Designing a nanobody against an antibiotic biosynthesis monooxygenase

The target is a protein from Actinomycetota annotated as an antibiotic biosynthesis monooxygenase, and the binder is a nanobody, a single antibody domain with three binding loops, CDR1 to CDR3.

Target sequence: MLIVAGHLVLDPEDRDAHIVASTAAVRLARQAPGCLDFAVSADPVDLTRVNVFERWARAEDLDAFRATSGDPDDEPVDFSRIRHFEIEQYSIQDRSQRR

Starting nanobody: QVQLQESGGGLVQAGGSLRLSCAASGRTFSRLNMGWFRQAPGKEREFVAAVGAKGGSTYYADSVKGRFTISRDNAKNTVFLQMNSLKPEDTAVYYCAGAGPNNIYLNEDAMRYWGKGTQVTVSS

Predicted complex (target, then binder):
């Protein structure tokens, strides 16, 4: 099982627009085979922070999703508004496979 | 499906400038968010700069902000990195990378296409 988690930092006036711009990618990801969770969320305390969480059944499922190009014509994310990001990918053992 | 080829690396003295180019093959270039990464000997590959598919959205690592400029020419299927005020610590192999629009992150793991790299050496 694969986790992608972390956060983005933007100016407070840009944060909600970034979340809206992410909507198409979130909808596509949640329909993808093996996607168990996909969230892009405003932080409830820090107005500059967007929290990111993805959970995938297998690394191959995420690779397949990333290989589907999708049509970029809709609402592209504006990278120039991002001041900082910390997003990492973690391989984790499923609880049912632990002894 | 998309192949990336960097050029423009070389040897330059500290304080000098260099312009890297990344030529893309394939019809999907204008759909890709593009970036530059670099790897110094014995270090992990690190993010340098990114430009959105439309060319107006840019992001820079703190270590290069104000010195490096990323740009793209979608008519020529090319991404550029203008590197000014070069320092010895900028010495690395520079890689061009691309991610599709479904990828809204800039991290290395999100990049789908990679070039072979071009060496940049900054002498003191």
């Amino acid at each position: 099982m694969l986790i992608v988690a972390g956060h983005l930092v933007l100016d407070p006036e840009d944060r909600d627009a970034h979340i809206v711009a992410s909507t198409a990618a979130v909808r596509l990801a949640r329909q993808a085979p093996g996607c168990l969770d996909f969230a892009v969320s405003a932080d409830p305390v820090d107005l500059t922070r967007v929290n990111v969480f993805e959970r995938w059944a297998r690394a191959e499922d995420l690779d397949a999703f990333r290989a589907t190009s999708g049509d970029p014509d809709d609402e592209p994310v504006d990278f120039s508004r991002i001041r900082h990001f910390e997003i990492e990918q973690y391989s984790i053992q499923d609880r049912s496979q632990r002894r | 499906q998309v192949q990336l080829q960097e050029s423009g690396g070389g040897l330059v003295q500290a304080g000098g400038s260099l312009r890297l180019s990344c030529a893309a093959s394939g019809r999907t270039f204008s759909r890709l968010n593009m970036g530059w990464f670099r790897q110094a000997p014995g270090k992990e590959r690190e993010f340098v700069a990114a430009v959105g598919a439309k060319g107006g959205s840019t992001y820079y690592a703190d270590s290069v902000k104000g010195r490096f400029t990323i740009s793209r020419d979608n008519a020529k299927n090319t991404v550029f990195l203008q590197m000014n005020s070069l320092k010895p610590e900028d010495t690395a192999v520079y890689y061009c990378a691309g991610a599709g629009p479904n990828n809204i992150y800039l991290n290395e793991d999100a990049m789908r296409y990679w070039g072979k790299g071009t060496q940049v050496t900054v002498s003191s």

The site combines strands bearing target residues V52, E54, F85 and I87, a helical stretch around F65 to A67, and a loop running from T68 toward F79. Numbering is sequential along each chain rather than by an antibody scheme. All structures and outcomes here are computed, and none has been measured in an experiment. Each step mutates the working design, meaning the best nanobody so far, and is compared with it.

1. What does R31S/Y59E do to the starting nanobody? In CDR1, R31 rests against the target's P72, while Y59 in CDR2 lies across the target's F79, I82, R83 and F85. Result: The variant ranks worse and is set aside. The model cannot place it reliably, so its contacts are unknown. A charged glutamate plausibly suits that largely hydrophobic patch poorly, but the loss of R31 could also contribute.

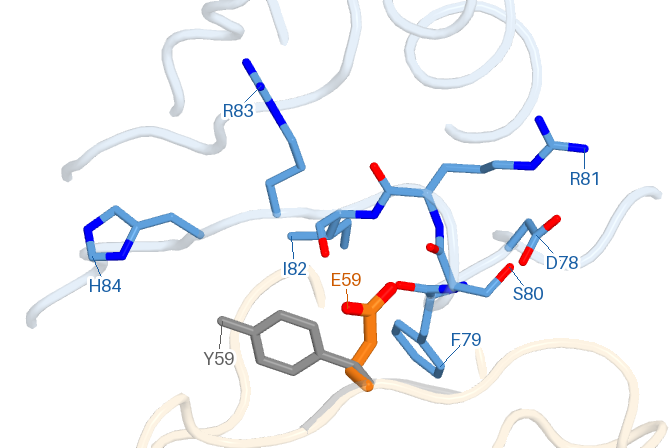
Y59E overlaid on the earlier pose near target F79, I82 and R83, with the old side chain gray, the new one orange and target residues blue. These views use one predicted model apiece and draw its polar contacts as dashes; the description keeps to bonds found in a majority of the models.

2. How does N33D/Y105F fare? N33 in CDR1 touches the target's F79. Y105 in CDR3 sits against target V52, E54 and I87 and hydrogen-bonds to E54. Result: The pair underperforms in silico, with no dependable pose. Phenylalanine lacks the hydroxyl that can bond to E54, and aspartate would bring a charge beside an aromatic ring. Either could be responsible.

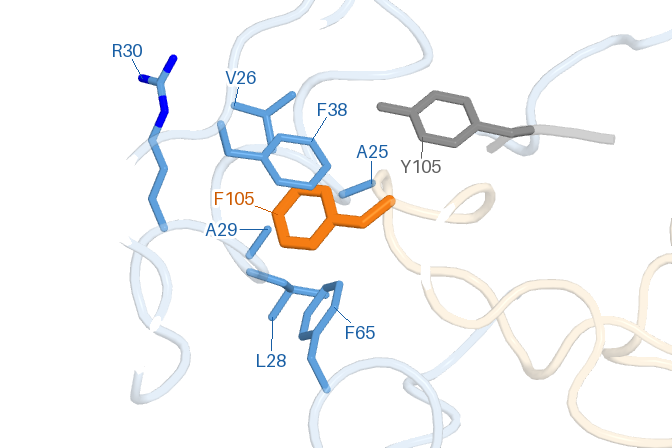
Y105F overlaid on the earlier pose, with target A25, L28, F38 and F65.

3. What happens with S57R in CDR2? The serine lies against the target's D78 and hydrogen-bonds both to it and to the backbone of F79 and S80. Result: By the model, this variant is less likely to bind, and its position on the target is uncertain. Arginine might in principle pair with D78, but it is probably too long to replace a small hydroxyl tucked against the backbone.

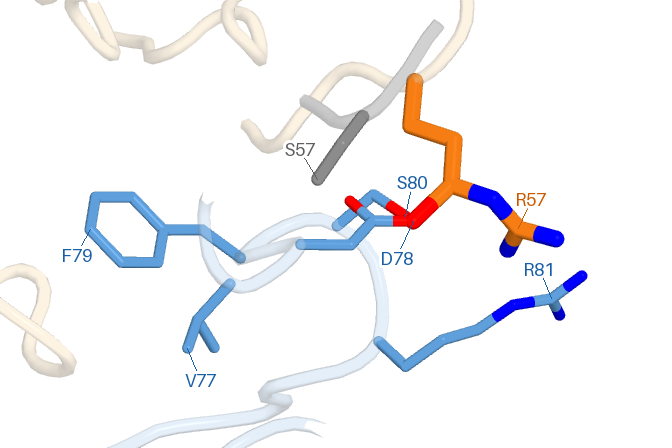
S57R beside target D78, F79 and S80.

4. Does T58V make a difference? This CDR2 threonine shares a main-chain hydrogen bond with the target's S80. Result: The ranking is about the same, and T58 stays. Valine keeps the bond, as expected for an interaction that needs no side-chain atoms. The threonine hydroxyl appears to contribute little.

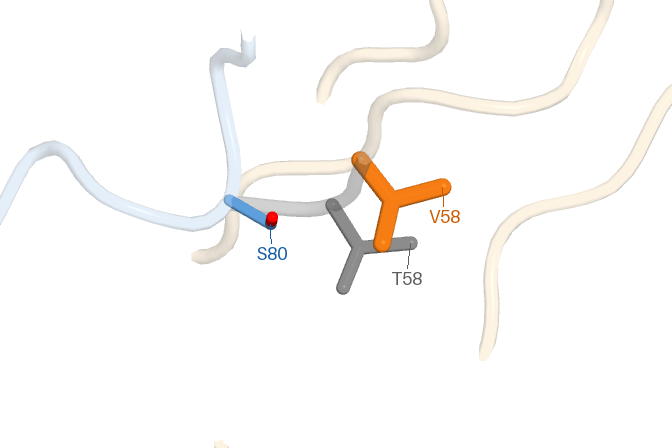
T58V next to target S80.

5. What about Y113H in CDR3, where the tyrosine has no consistent contact with the target? Result: Predicted affinity is essentially unchanged, so the mutation is not adopted. Histidine makes no lasting contact either, which suggests that this position lies outside the binding surface.

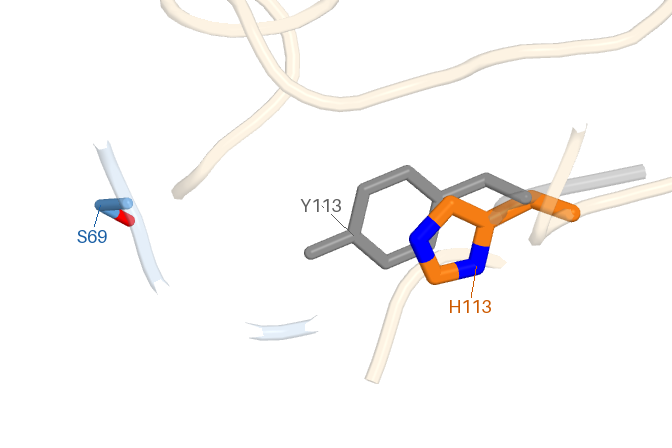
Y113H with target S69.

6. What follows from K54F/Y105R? K54 in CDR2 leans on the target's P76, and Y105 meets target V52, I87 and E54. Result: The combination ranks worse and yields no trustworthy pose. Arginine could offer E54 a countercharge, but it would match the hydrophobic neighbors less well than a ring does. Phenylalanine at 54 may also be awkward, and the two effects cannot be separated.

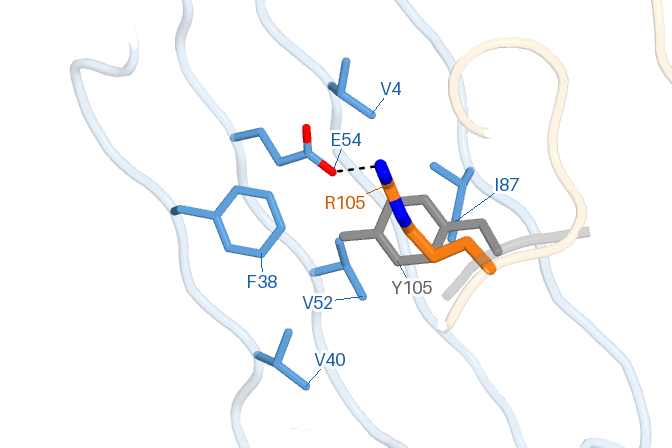
Y105R among target V4, F38, V52, E54 and I87.

7. What is the effect of G55N? This CDR2 glycine has no side chain and no regular partner on the target. Result: The variant outperforms the starting nanobody in silico and becomes the working design. N55 settles against the target's P76 and hydrogen-bonds to the backbone of V77. That new grip on the loop apparently outweighs the loss of the bond between binder S57 and target D78.

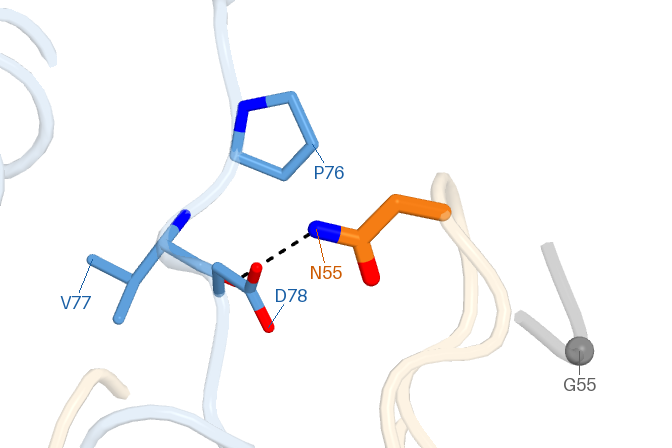
G55N near target P76, V77 and D78, with the old binder overlaid on the new pose.

8. How does S57D compare? In the working design, S57 touches the target's D78 and F79 and still bonds to the F79 backbone. Result: Predicted affinity decreases sharply, and no reliable pose emerges. Aspartate would put a negative charge beside D78 and could not donate a hydrogen bond as serine does. Together with step 3, this suggests a need for something small and uncharged.

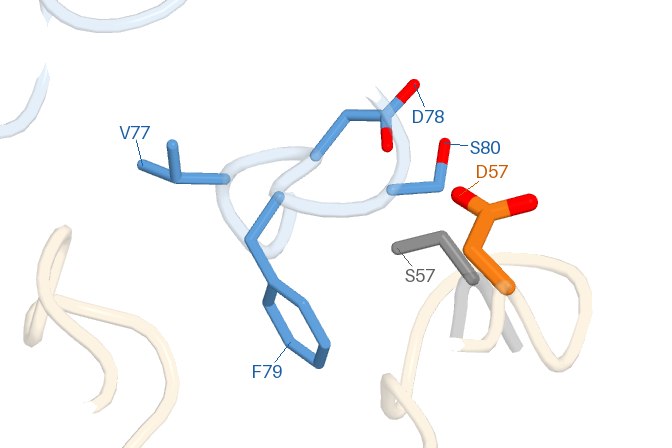
S57D beside target V77, D78, F79 and S80.

9. What does Y59W/A110W do? Y59 covers the target's F79, I82 and F85, while A110 in CDR3 only grazes target R66. Result: The variant ranks far worse, and the model finds no convincing placement. Tryptophan is the bulkiest side chain, so crowding is a reasonable guess, although it could arise at either position.

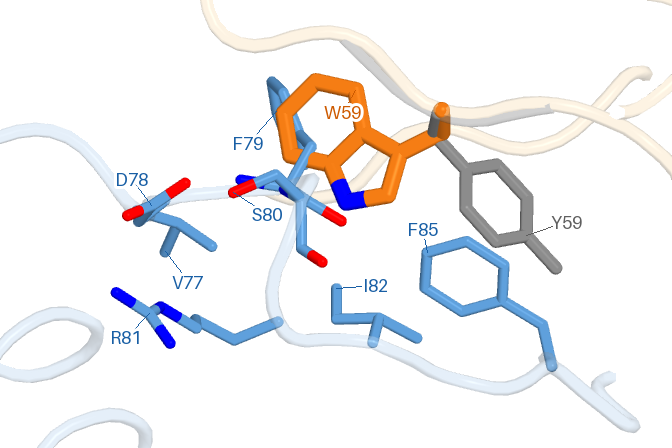
Y59W overlaid on the earlier pose, with target F79, I82 and F85.

10. What comes of P101T/I104L in CDR3? P101 rests on the target's S69, and I104 on its V77. Result: The pair is predicted to stabilize the complex, and both mutations enter the working design. T101 hydrogen-bonds along target T68, S69 and G70, while L104 now contacts target S22, A25 and F38. Binder N102 gains a main-chain bond with T68, and binder R31 a bond to S69, although Y59 loses touch with target F79. Replacing proline frees a backbone NH and adds a hydroxyl, both suited to an exposed loop, and leucine's shape may fit the neighboring pocket better. Neither mutation can be credited alone.

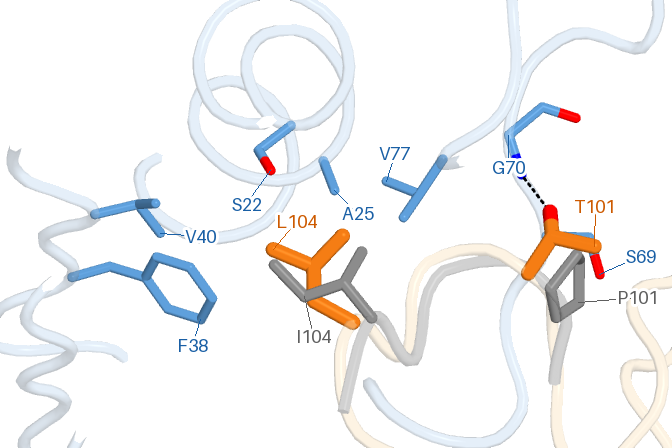
P101T/I104L with target S22, A25, F38, S69, G70 and V77.

11. How does A99D affect the complex? This CDR3 alanine just brushes the target's R66. Result: By the model, the variant is much less likely to bind. D99 only skims target R66 and A67, forming no salt bridge. Elsewhere, binder K54 loses a bond to the backbone of target P72, while Y59 gains contact with F79 and R83. These shifts do not explain so large a drop, though an unpaired charge at the base of CDR3 might.

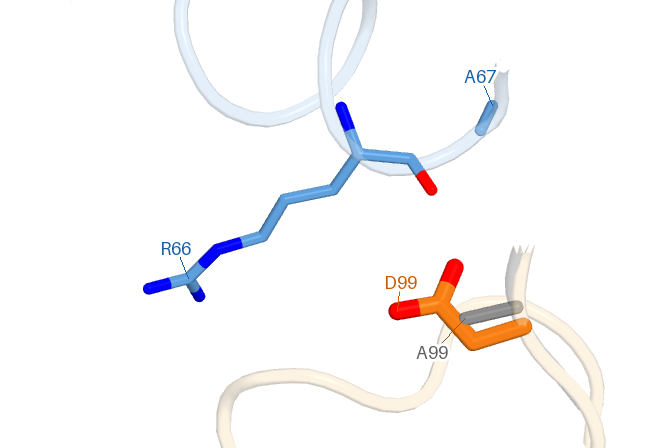
A99D near target R66 and A67.

12. And G100E/D109L, both in CDR3? G100 shares a main-chain hydrogen bond with the target's R66, and D109 has a backbone bond to R66 and touches target Q89. Result: This variant underperforms in silico. E100 contacts target A67 and T68 and bonds to S69, but the glycine's bond with R66 is gone. L109 keeps its own R66 bond and spreads over target I87, E88 and Q89. Meanwhile, binder R31 leaves S69 and N33 leaves F79. The added contacts may come at the expense of the existing fit, with either mutation a possible cause.

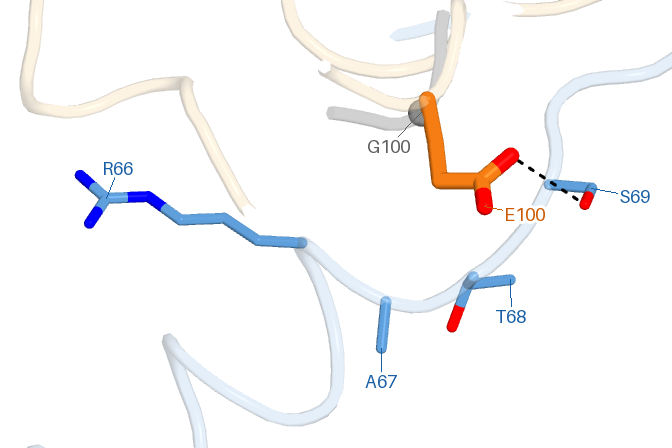
G100E alongside target R66, A67, T68 and S69.

13. What if the same glycine, with its main-chain bond to target R66, is changed alone by G100N? Result: The variant ranks about level with the working design, which keeps G100. N100 bonds to the backbone of target R66 and A67 and to S69, but binder R31 loses S69 and T101 loses its main-chain bond with T68. Gains and losses seem to cancel, and there is evidently room for a neutral side chain.

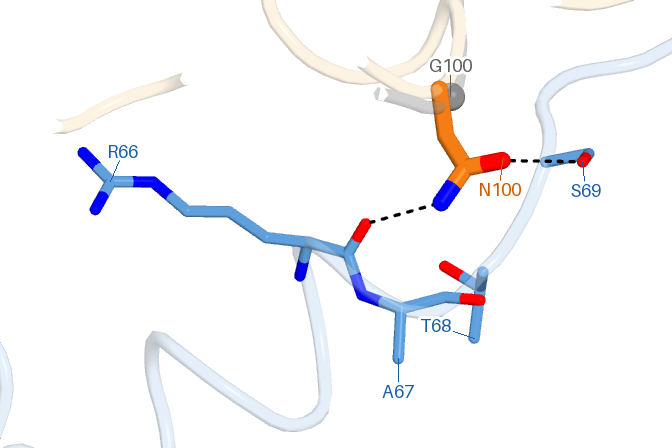
G100N alongside target R66, A67, T68 and S69.

14. What does Y59L change? The tyrosine now lies against the target's I82 and F85. Result: The model finds little to choose between them, and Y59 remains. Leucine touches the same residues, while binder N107 takes over from L106 against F85. Hydrophobic cover, rather than an aromatic ring as such, seems to be what this patch needs.

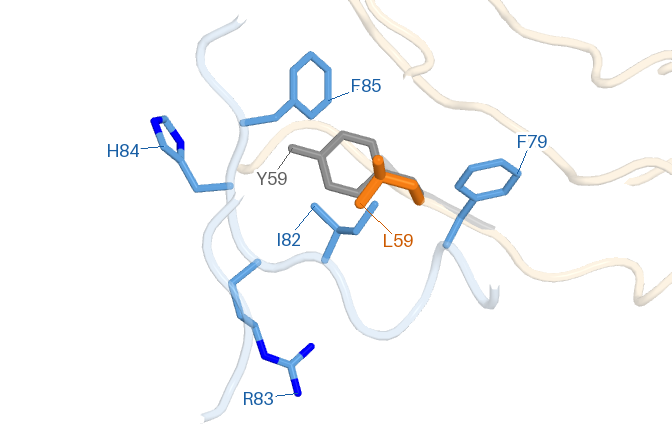
Y59L with target F79, I82 and F85.

15. Where does R112V lead? This CDR3 arginine lies along the target's D63, R66 and A67 and hydrogen-bonds to the D63 backbone. Result: Predicted affinity increases, and V112 is carried forward. Valine gives up D63 but stays against R66 and A67. A compact nonpolar group may suit this helix surface better, and it removes a positive charge from beside the target's own arginine.

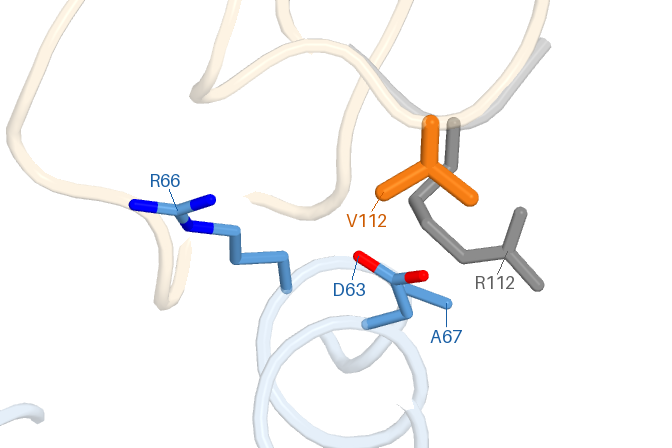
R112V against target D63, R66 and A67.

16. How does N33I/G100D turn out? N33 contacts the target's F79, and G100 has its main-chain bond with target R66. Result: The pair is predicted to destabilize the complex severely. I33 still touches F79, but D100 only rests on target S69, without the R66 bond. Binder R31 loses S69, and K54 loses P76. Both variants with an acid at 100 lose the R66 bond and rank lower, whereas asparagine is tolerated. That hints at a problem with negative charge, though each acid comes with a second mutation.

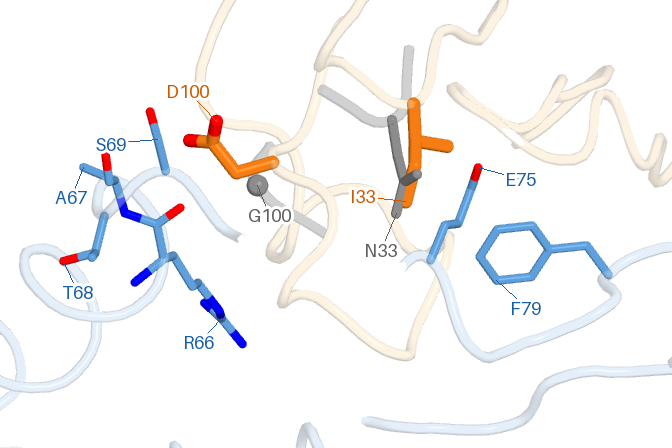
N33I/G100D with target R66, T68, S69 and F79.

17. What is the outcome of R31Y/L104M? R31 hydrogen-bonds to the target's S69 and G70 and lies against S69 and P72, while L104 sits among target S22, A25 and F38. Result: The variant performs about the same in silico, so neither mutation is kept. Y31 retains only a backbone bond to S69, and M104 holds the leucine's contacts while also reaching target V77. Both positions may be tolerant, or a loss at one may offset a gain at the other.

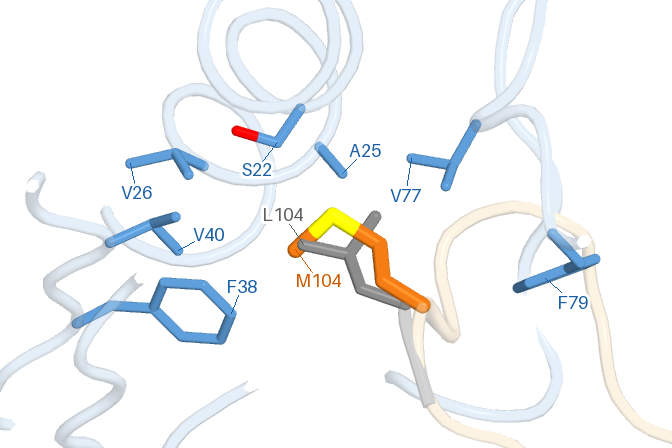
L104M among target S22, A25, F38 and V77.

18. What does K54G/N103S bring? K54 rests on the target's P76 and bonds to the backbone of P72. N103 in CDR3 has only glancing contact with target R66 and F79. Result: The variant ranks better and becomes the working design. G54 scarcely reaches P76, S103 sits against R66, and binder Y105 gains target V4 while losing F85. Smaller side chains may let the loops settle more comfortably, but the contacts do not clearly explain the gain or show which mutation provides it.

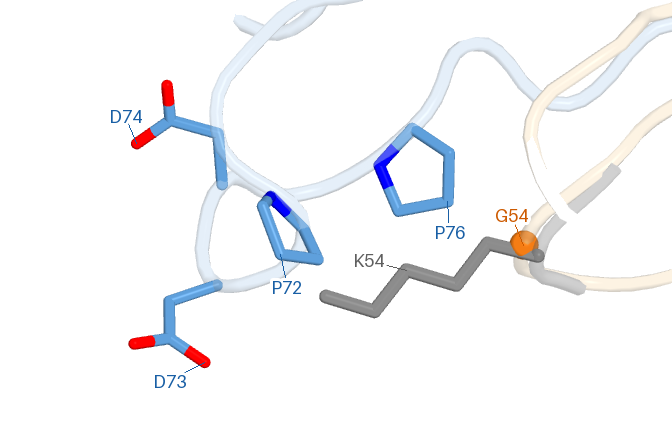
K54G near target P72, D73, D74 and P76.

The best design overall is the one from step 18, carrying K54G/G55N/P101T/N103S/I104L/R112V. It ranks far better than the starting nanobody, and the model is confident in its predicted interface.

Final nanobody: QVQLQESGGGLVQAGGSLRLSCAASGRTFSRLNMGWFRQAPGKEREFVAAVGAGNGSTYYADSVKGRFTISRDNAKNTVFLQMNSLKPEDTAVYYCAGAGTNSLYLNEDAMVYWGKGTQVTVSS

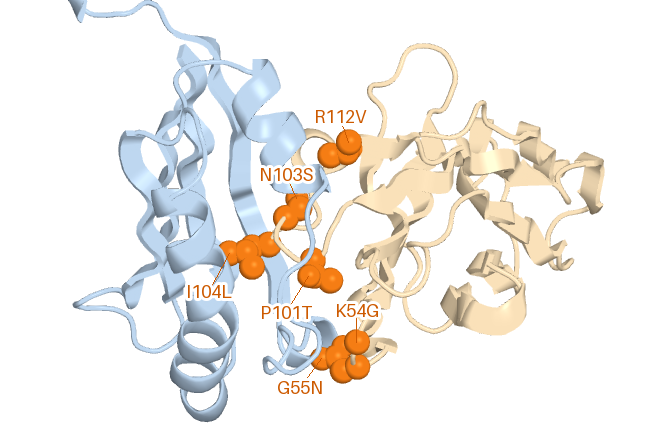
The final complex, with the target pale blue, the nanobody pale orange and the side chains that differ from the start as orange spheres.

What does this target want from a binder? The predictions favor an interface led by CDR3 and supported by CDR2. Along the target's R66 to G70, they favor backbone pairing and neutral polar groups, supplied by binder G100, T101 and N102, with help from R31. The target's other loop segment, P76 to S80, is met by asparagine at binder position 55, a small serine at 57 and the main chain at 58.

Nonpolar side chains suit the remaining patches: leucine or perhaps methionine at binder position 104 against target A25 and F38, tyrosine or leucine at 59 against I82 and F85, L106 against F79 and F85, and valine at 112 against R66 and A67. Binder Y105 combines packing on target V52 and I87 with a hydrogen bond to E54 and looks worth keeping, although it is never changed alone. Small residues at 54 and 103 are favored as a pair.

The predictions argue most directly against arginine or aspartate at binder position 57 and aspartate at 99. On weaker evidence from paired mutations, they also disfavor acids at 33, 59 and 100, and tryptophans at 59 and 110 together. A nearby opposite charge on the target is not enough to make a charged mutation pay, and new contacts may bring no predicted gain when they displace existing ones.